# Substitutions in a nanobody directed at a bacterial acetyltransferase

The starting design is a 118-residue nanobody set against strands and loops near the C-terminal end of its target, a putative bacterial colanic acid biosynthesis acetyltransferase. All structures and binding effects here are computed; no binder was made or assayed.

Target sequence: MSSKACLGPRVNCYCIAPVVLGERVVVSQGVHLCTGSHNYNSITFSLYAKPITIESDAWICSEAFVGPGVSVGEGTVIGARAVVIRSQPRWMVCAGNPARPLKARIHPKAVDSHSGDTQI

Starting nanobody: QVQLVESGGGLVQAGGSLRLSCAASGSTSSIYARGWYRQAPGKQRDFLAVIFSDGRTSYADSVKGRFTISRDNAKNTAYLQMNSLKVEDTAVYYCAAQLIGDDYFSYWGQGTQVTVSS

The two are predicted to dock like this:
Amino acid sequence: MSSKACLGPRVNCYCIAPVVLGERVVVSQGVHLCTGSHNYNSITFSLYAKPITIESDAWICSEAFVGPGVSVGEGTVIGARAVVIRSQPRWMVCAGNPARPLKARIHPKAVDSHSGDTQI
Amino acid sequence: QVQLVESGGGLVQAGGSLRLSCAASGSTSSIYARGWYRQAPGKQRDFLAVIFSDGRTSYADSVKGRFTISRDNAKNTAYLQMNSLKVEDTAVYYCAAQLIGDDYFSYWGQGTQVTVSS
């Protein structure tokens, strides 16, 4: 049995470094996955890029932002409009700006789902 | 219906180790997750680690590799092993429990002070 990542409409990926999505990842509408930024401490304002990893079973809710170098842990839910600028632990519900772990995710029993798959 | 009591806090030099214990009593079979948090003066309470009823663990990045959460189900006790302690680890440490069906960690201990001196 296999499951695929599911991307909602208008997901924006600024992918100058790799974006890796695990199995059964859901990225809801309007999410920004941004691998690049500028070093504002550099006299040249230089561009840098760091990969984003969203581990299996994670769910990135609508209009959240995920910044360079962030790893979202297995099974973690990122709340709507959260600003994720640091890596988040697995099996938590995280929200806010900046996002922080708020509570343990109660994982429902695994359900094999093929609804509406879209792949990049 | 769950009470949590922390122990094991104290004064320790930087680079040292300390083990915290959290004994649970009451309706402990309903506990889904047991966690550790800390709060330094003037700061928000920060998540450190959680252990789930099925044994899975999760850690904040700031303590990954230095802190280890574990449990002893026979004693209804969770532990936080803290190694390579830094002055920045000085805080009140709280254990917490989330029951099956709850949306939050609803049960908290009174806290135990950990002070790391240079």

Numbering is sequential along each chain and follows no antibody scheme. In the nanobody's CDR1, Y32 hydrogen-bonds to the backbone of target R105 and rests against I106. Framework F47 covers target P89, M92 and P101. In CDR2, F52 lies against target W91 and A104, R56 flanks W91, and T57 and S58 hydrogen-bond to target R90. In CDR3, Q98 bonds to the backbone of target A104, while D103, Y104 and F105 gather around target K103.

Each trial modifies the incumbent, the best design so far, and is judged against it. Substitutions always refer to the nanobody.

## Trial 1

With S30G+D102E+D103L, predicted affinity falls. Previously, S30 made no lasting contact, D102 grazed target I106, and the backbone of D103 bonded to target K103. The variant cannot be placed reliably, and no single substitution can be blamed.

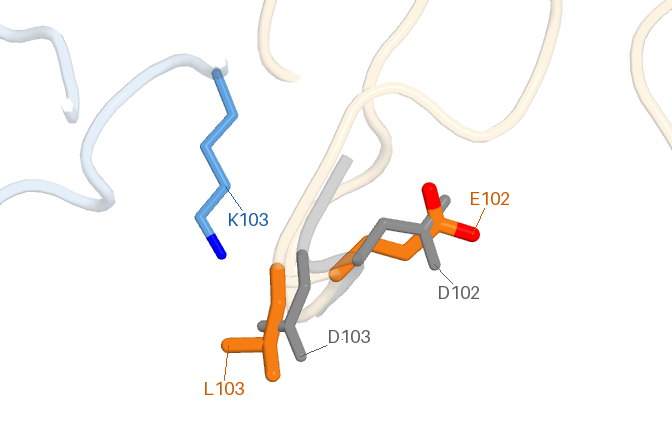
D103L and D102E near target K103, with old side chains in gray, new ones in orange and target residues in blue. Throughout, dashed lines are the polar contacts of just the one model drawn; a bond that most other predictions lack is treated as absent in the text.

## Trial 2

As for Y32G, the binder is predicted to bind better, and it becomes the incumbent. Glycine gives up the tyrosine's bond to the target R105 backbone and only brushes I106, but binder A33, F52 and Q98 now all reach that isoleucine. The ring may have been keeping its neighbours from closing around it.

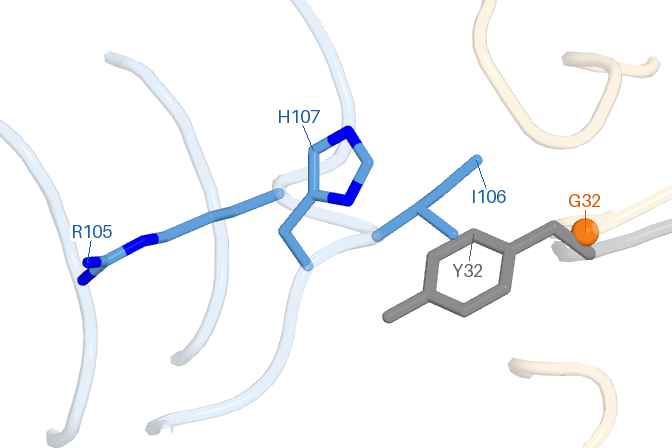
Y32G beside target R105, I106 and H107.

## Trial 3

F52W probably impairs modelled binding. Tryptophan keeps the contacts with target W91 and A104 and adds a bond to the R105 backbone, but loses I106. The larger ring seems to trade a useful nonpolar fit for a less valuable polar contact.

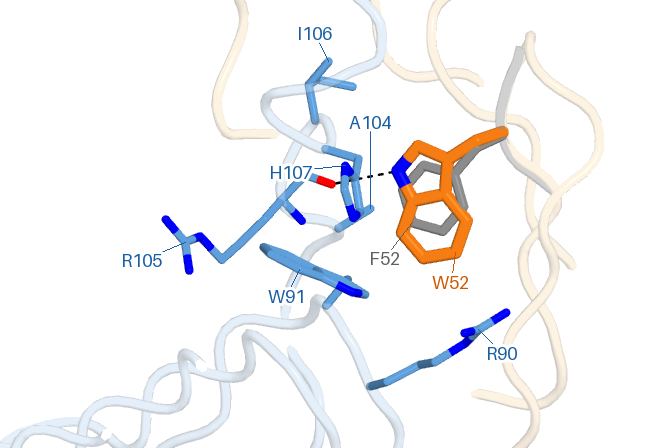
F52W among target W91, A104, R105 and I106, with the old binder overlaid on the new pose.

## Trial 4

For Y104R, predicted binding improves on the incumbent, and the arginine is retained alongside G32. Both the old and the new CDR3 side chain only skim target K103, so the contacts do not explain the gain.

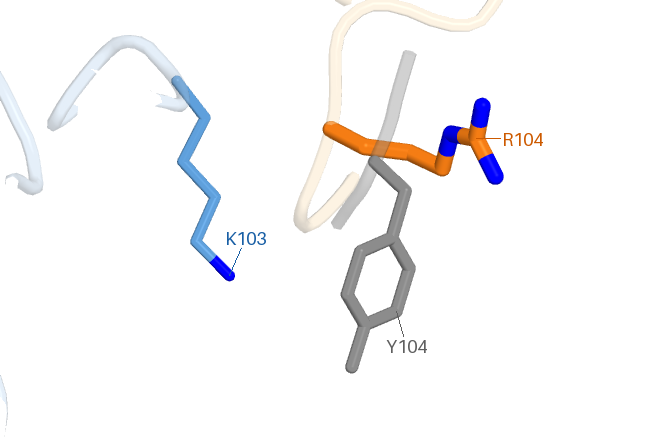
Y104R near target K103.

## Trial 5

With Q98T, computed affinity drops sharply. Glutamine bonded to the target A104 backbone and lay against A104 and I106, whereas the threonine variant has no dependable placement. The shorter, branched side chain probably cannot reach the target's strand.

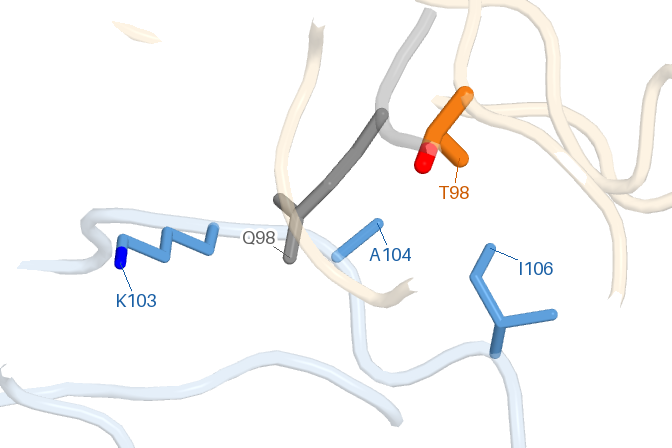
Q98T with target K103, A104 and I106.

## Trial 6

After G32Y, the binder is expected to bind much worse. The restored tyrosine bonds to the backbone of target R105 and H107 and meets I106 and A110, yet binder A33, F52 and Q98 all lose I106. This mirrors trial 2 and suggests that the ring's own contacts do not repay those it displaces.

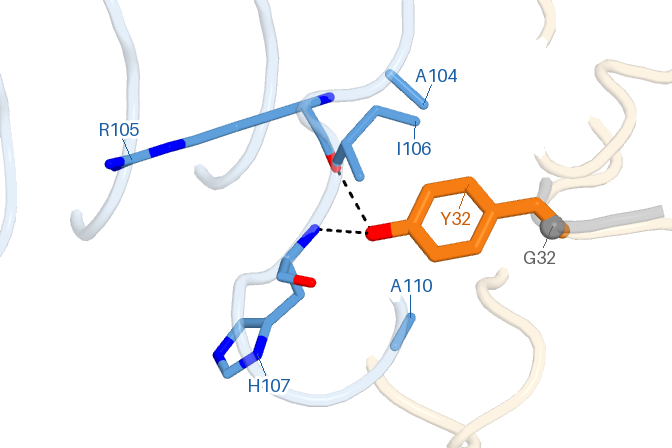
G32Y against target R105, I106, H107 and A110.

## Trial 7

R56M is a likely setback for predicted binding. Methionine keeps target W91 and adds R90, while binder Y37 gains a bond to the target L102 backbone and binder I100 reaches target V111. However, the salt bridge from binder D46 to target R100 disappears. That loss may matter, as may removing a positive charge from beside the tryptophan ring.

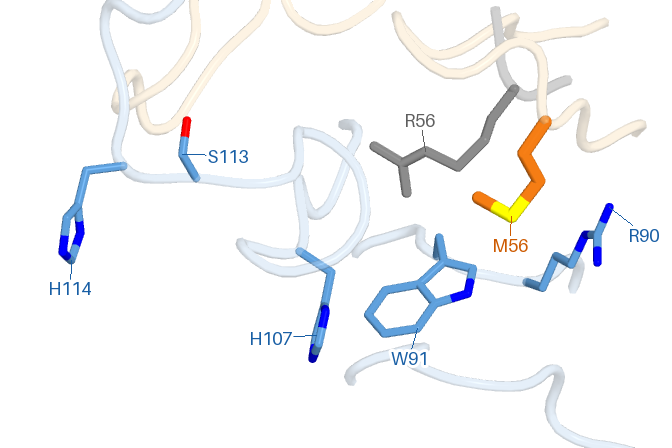
R56M beside target R90 and W91.

## Trial 8

For G32W, modelled binding deteriorates greatly relative to the incumbent. Tryptophan bonds to the target R105 backbone and leans on H107, but binder A33, F52 and Q98 again part from I106. Aromatic bulk here appears to obstruct the surrounding fit.

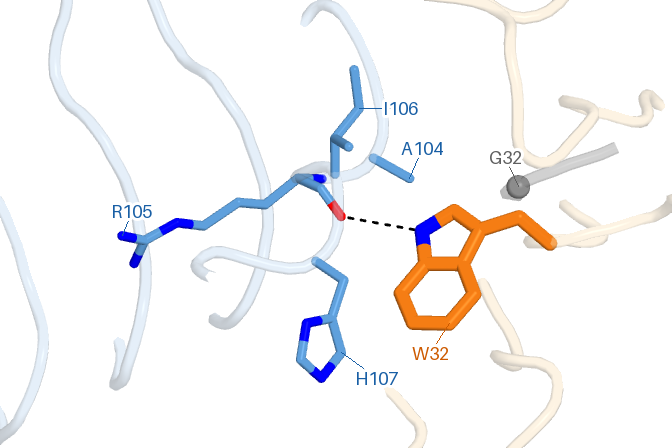
G32W with target R105, I106 and H107.

## Trial 9

With F52M, predicted affinity declines. Methionine holds target W91 but loses A104 and I106; binder Q44 also leaves target R100, and binder F105 leaves A104. A flexible chain probably fills this space less well than a flat ring.

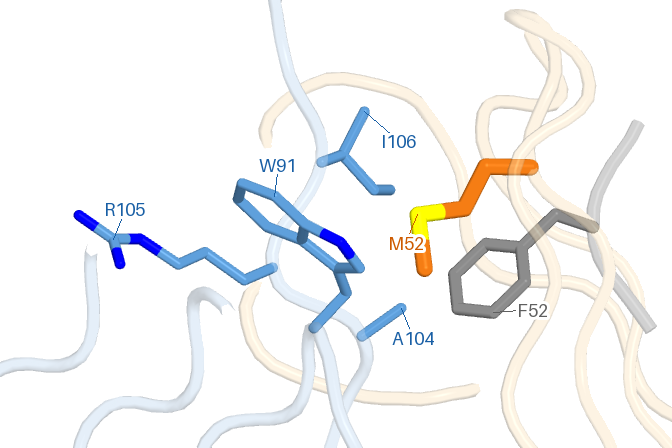
F52M near target W91, A104 and I106.

## Trial 10

As for S58G, the binder ends up with weaker computed binding. Serine bonded to the target R90 backbone and sat against that residue, whereas glycine only grazes P89 and R90. A new contact between binder V50 and target M92 apparently cannot make up for the missing hydroxyl.

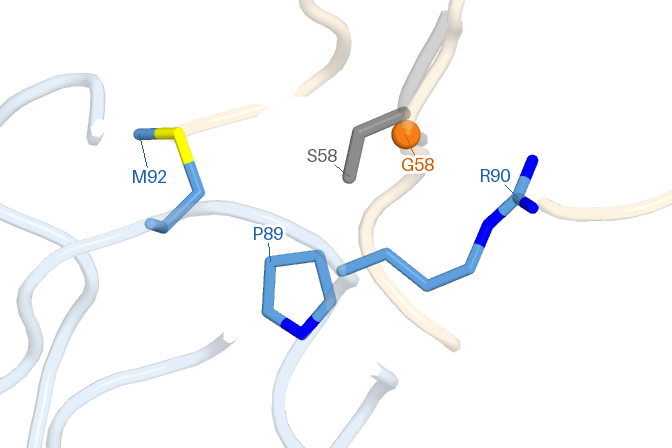
S58G beside target P89, R90 and M92.

## Trial 11

D103Y probably harms predicted binding. Its backbone bond to target K103 survives, so the contacts offer no explanation. Removing a negative charge near that lysine is one possible cost.

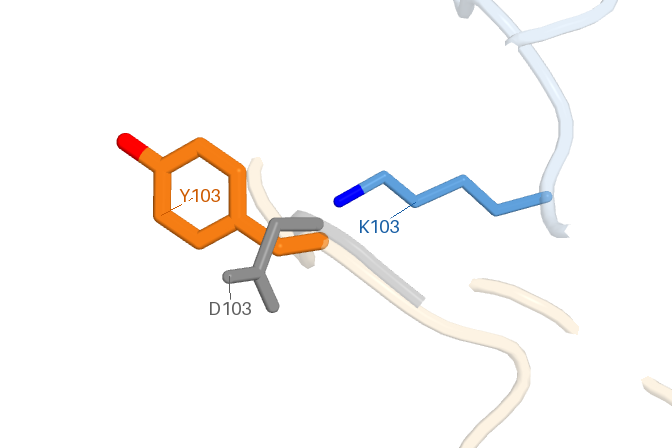
D103Y next to target K103.

## Trial 12

For S58E+Q98Y+D103Y, expected binding falls far below the incumbent's, and no trustworthy pose emerges. The replaced residues bonded to target R90, A104 and K103, respectively. D103Y was already unfavourable alone, but this trial cannot apportion the larger loss.

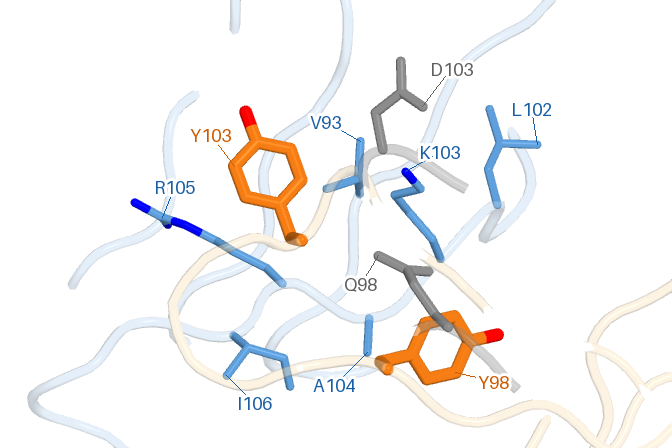
Q98Y and D103Y near target K103, A104 and I106.

## Trial 13

With G32P+T57I+G101S, predicted affinity rises, and all three join R104 in the new incumbent. Proline rests on target I106, which binder A33 and F52 no longer touch. Isoleucine preserves the backbone bond from position 57 to target R90.

Where G101 had no stable contact, serine bonds through its backbone to target K103 and also to the backbone of I106. Binder D103 exchanges its backbone bond to K103 for a salt bridge. CDR3 may be better anchored, although the credit here belongs to the combination.

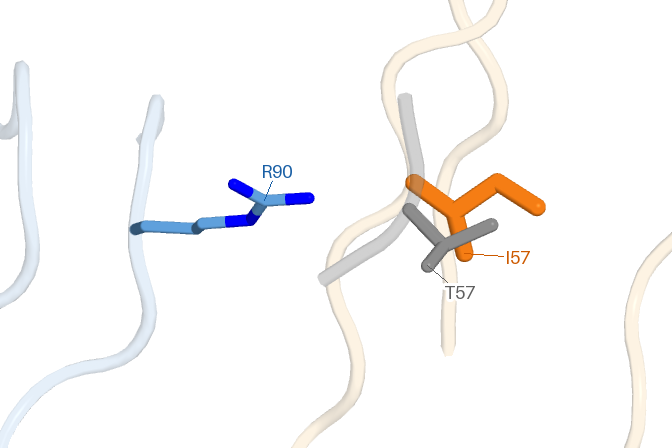
T57I beside target R90.

## Trial 14

After F52Y, the binder is predicted to bind far worse. Phenylalanine lay against target W91 and A104, but the tyrosine variant cannot be positioned with confidence. The added hydroxyl may lack room or a partner in this snug site.

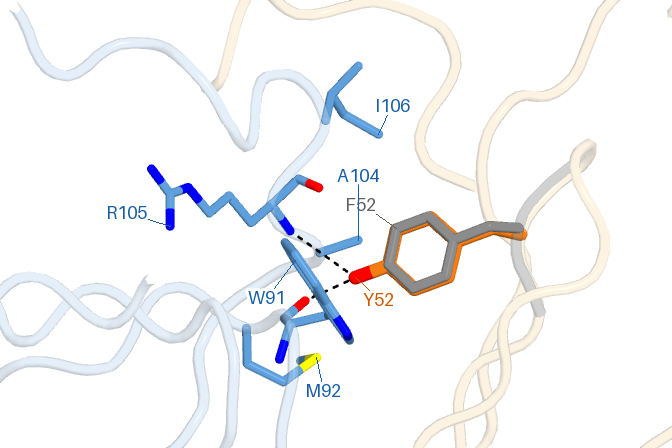
F52Y among target W91, M92 and A104.

## Trial 15

Q98V is likely a severe impairment to modelled binding. Glutamine touched target K103, A104 and I106 and bonded to the A104 backbone; valine maintains none of this. The pose shifts, and binder S101 and D103 lose their links to K103. As with threonine, a short side chain seems unable to replace the long amide.

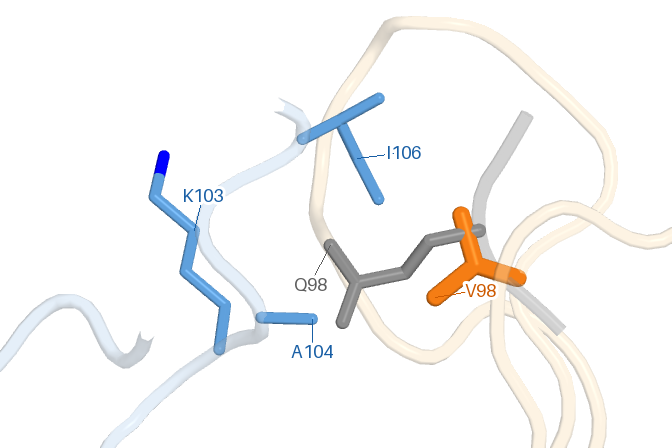
Q98V with target K103, A104 and I106.

## Trial 16

For S58E, predicted binding deteriorates steeply against the incumbent, leaving no reliable pose. Glutamate might seem a natural partner for target R90, but serine bonded to that residue's backbone. A longer carboxylate probably fits poorly and cannot donate a hydrogen bond. This substitution could by itself account for trial 12.

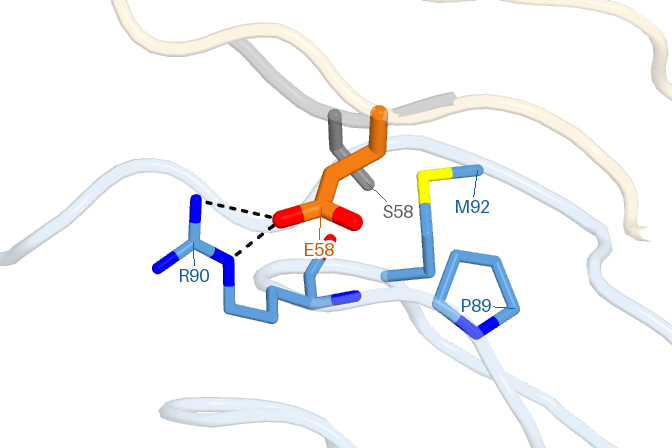
S58E near target P89, R90 and M92.

## Trial 17

With S101T, computed affinity goes down. Threonine keeps neither of serine's bonds to target K103 and I106, and binder Q98 also loses I106. Although the hydroxyl remains, the extra methyl group may disturb the loop geometry.

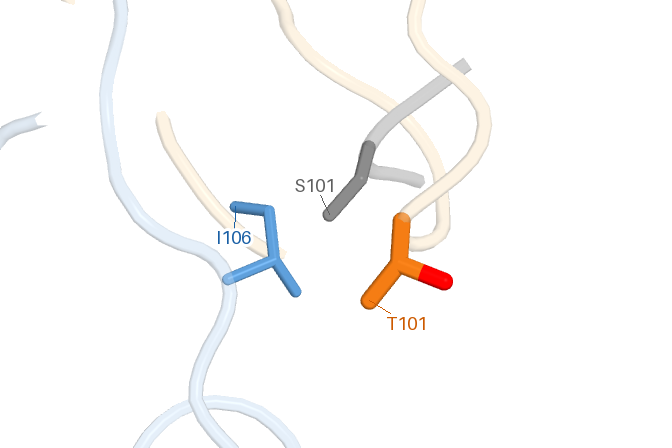
S101T near target I106, with the old binder overlaid on the new pose.

## Trial 18

As for I57T, the binder is expected to bind less well. The backbone bond to target R90 persists, but the salt bridge between binder D103 and target K103 is lost. This reversal shows that isoleucine contributes in the model, perhaps indirectly through how the binder sits.

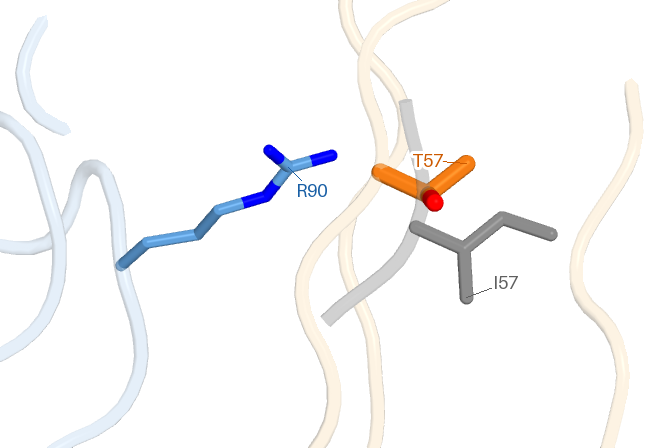
I57T beside target R90.

## Trial 19

P32Y+I100L+S101G probably does major damage to predicted binding. Tyrosine touches target I106 and bonds to the R105 and H107 backbone, while L100 and G101 make no lasting contact, forfeiting I100's light touch on I106 and serine's hydrogen bonds. The pose shifts and binder Q98 loses I106. Binder F105 gains target K103, but D103 swaps its salt bridge to that lysine for a backbone bond. The result agrees with earlier aromatic substitutions at 32 without isolating the tyrosine.

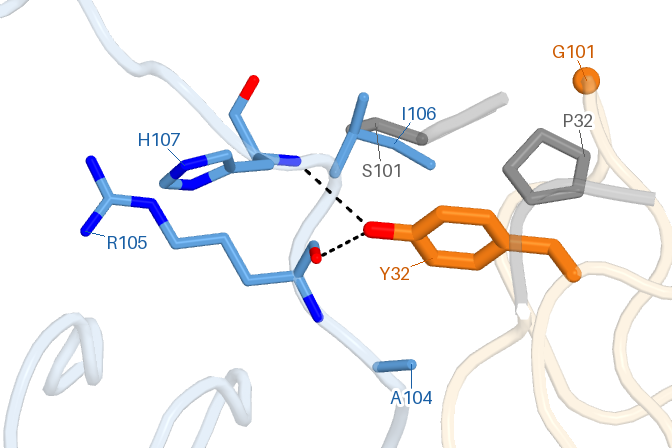
P32Y and S101G near target A104, R105, I106 and H107.

## The final design and what the target asks of a binder

The best design comes from trial 13 and differs from the start by Y32P+T57I+G101S+Y104R. Its interface is modelled with confidence, and it is predicted to bind far better than the original.

Final nanobody: QVQLVESGGGLVQAGGSLRLSCAASGSTSSIPARGWYRQAPGKQRDFLAVIFSDGRISYADSVKGRFTISRDNAKNTAYLQMNSLKVEDTAVYYCAAQLISDDRFSYWGQGTQVTVSS

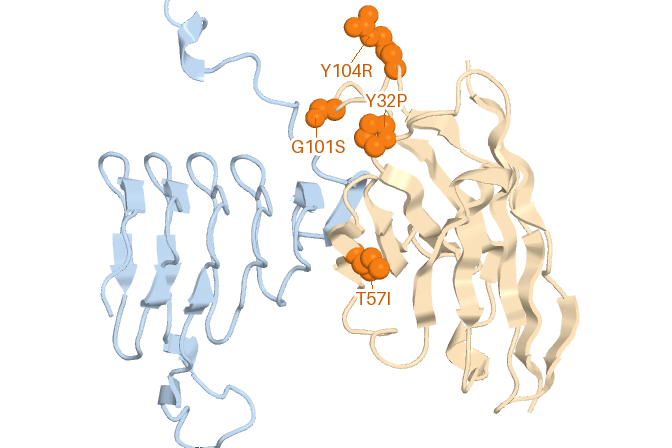
The final complex, with the target in pale blue, the binder in pale orange and side chains that differ from the start as orange spheres.

The predictions favour a binder that engages two stretches of the target, P89 to M92 and R100 to I106. On the first, they favour phenylalanine at binder position 52, spanning target W91 and A104, arginine at 56 beside W91, and a small hydroxyl, serine, at 58 for the R90 backbone. Isoleucine is preferred to threonine at 57, although the bond there comes from the main chain. Framework F47, Q44 and R45, never varied, contact target P89, M92, R100 and P101 between them.

On the second stretch, they favour the long amide of binder Q98 for the target A104 backbone, serine at 101 for K103 and I106, and aspartate at 103 opposite K103. Position 32 does best with a compact residue, glycine or proline, beside target I106. Arginine is preferred to tyrosine at 104, for reasons the contacts leave open.

The predictions weigh most heavily against large aromatics at 32, tyrosine at 52, glutamate at 58 and short branched residues at 98. They also discourage gaining a hydrogen bond at the expense of close nonpolar contact with target I106.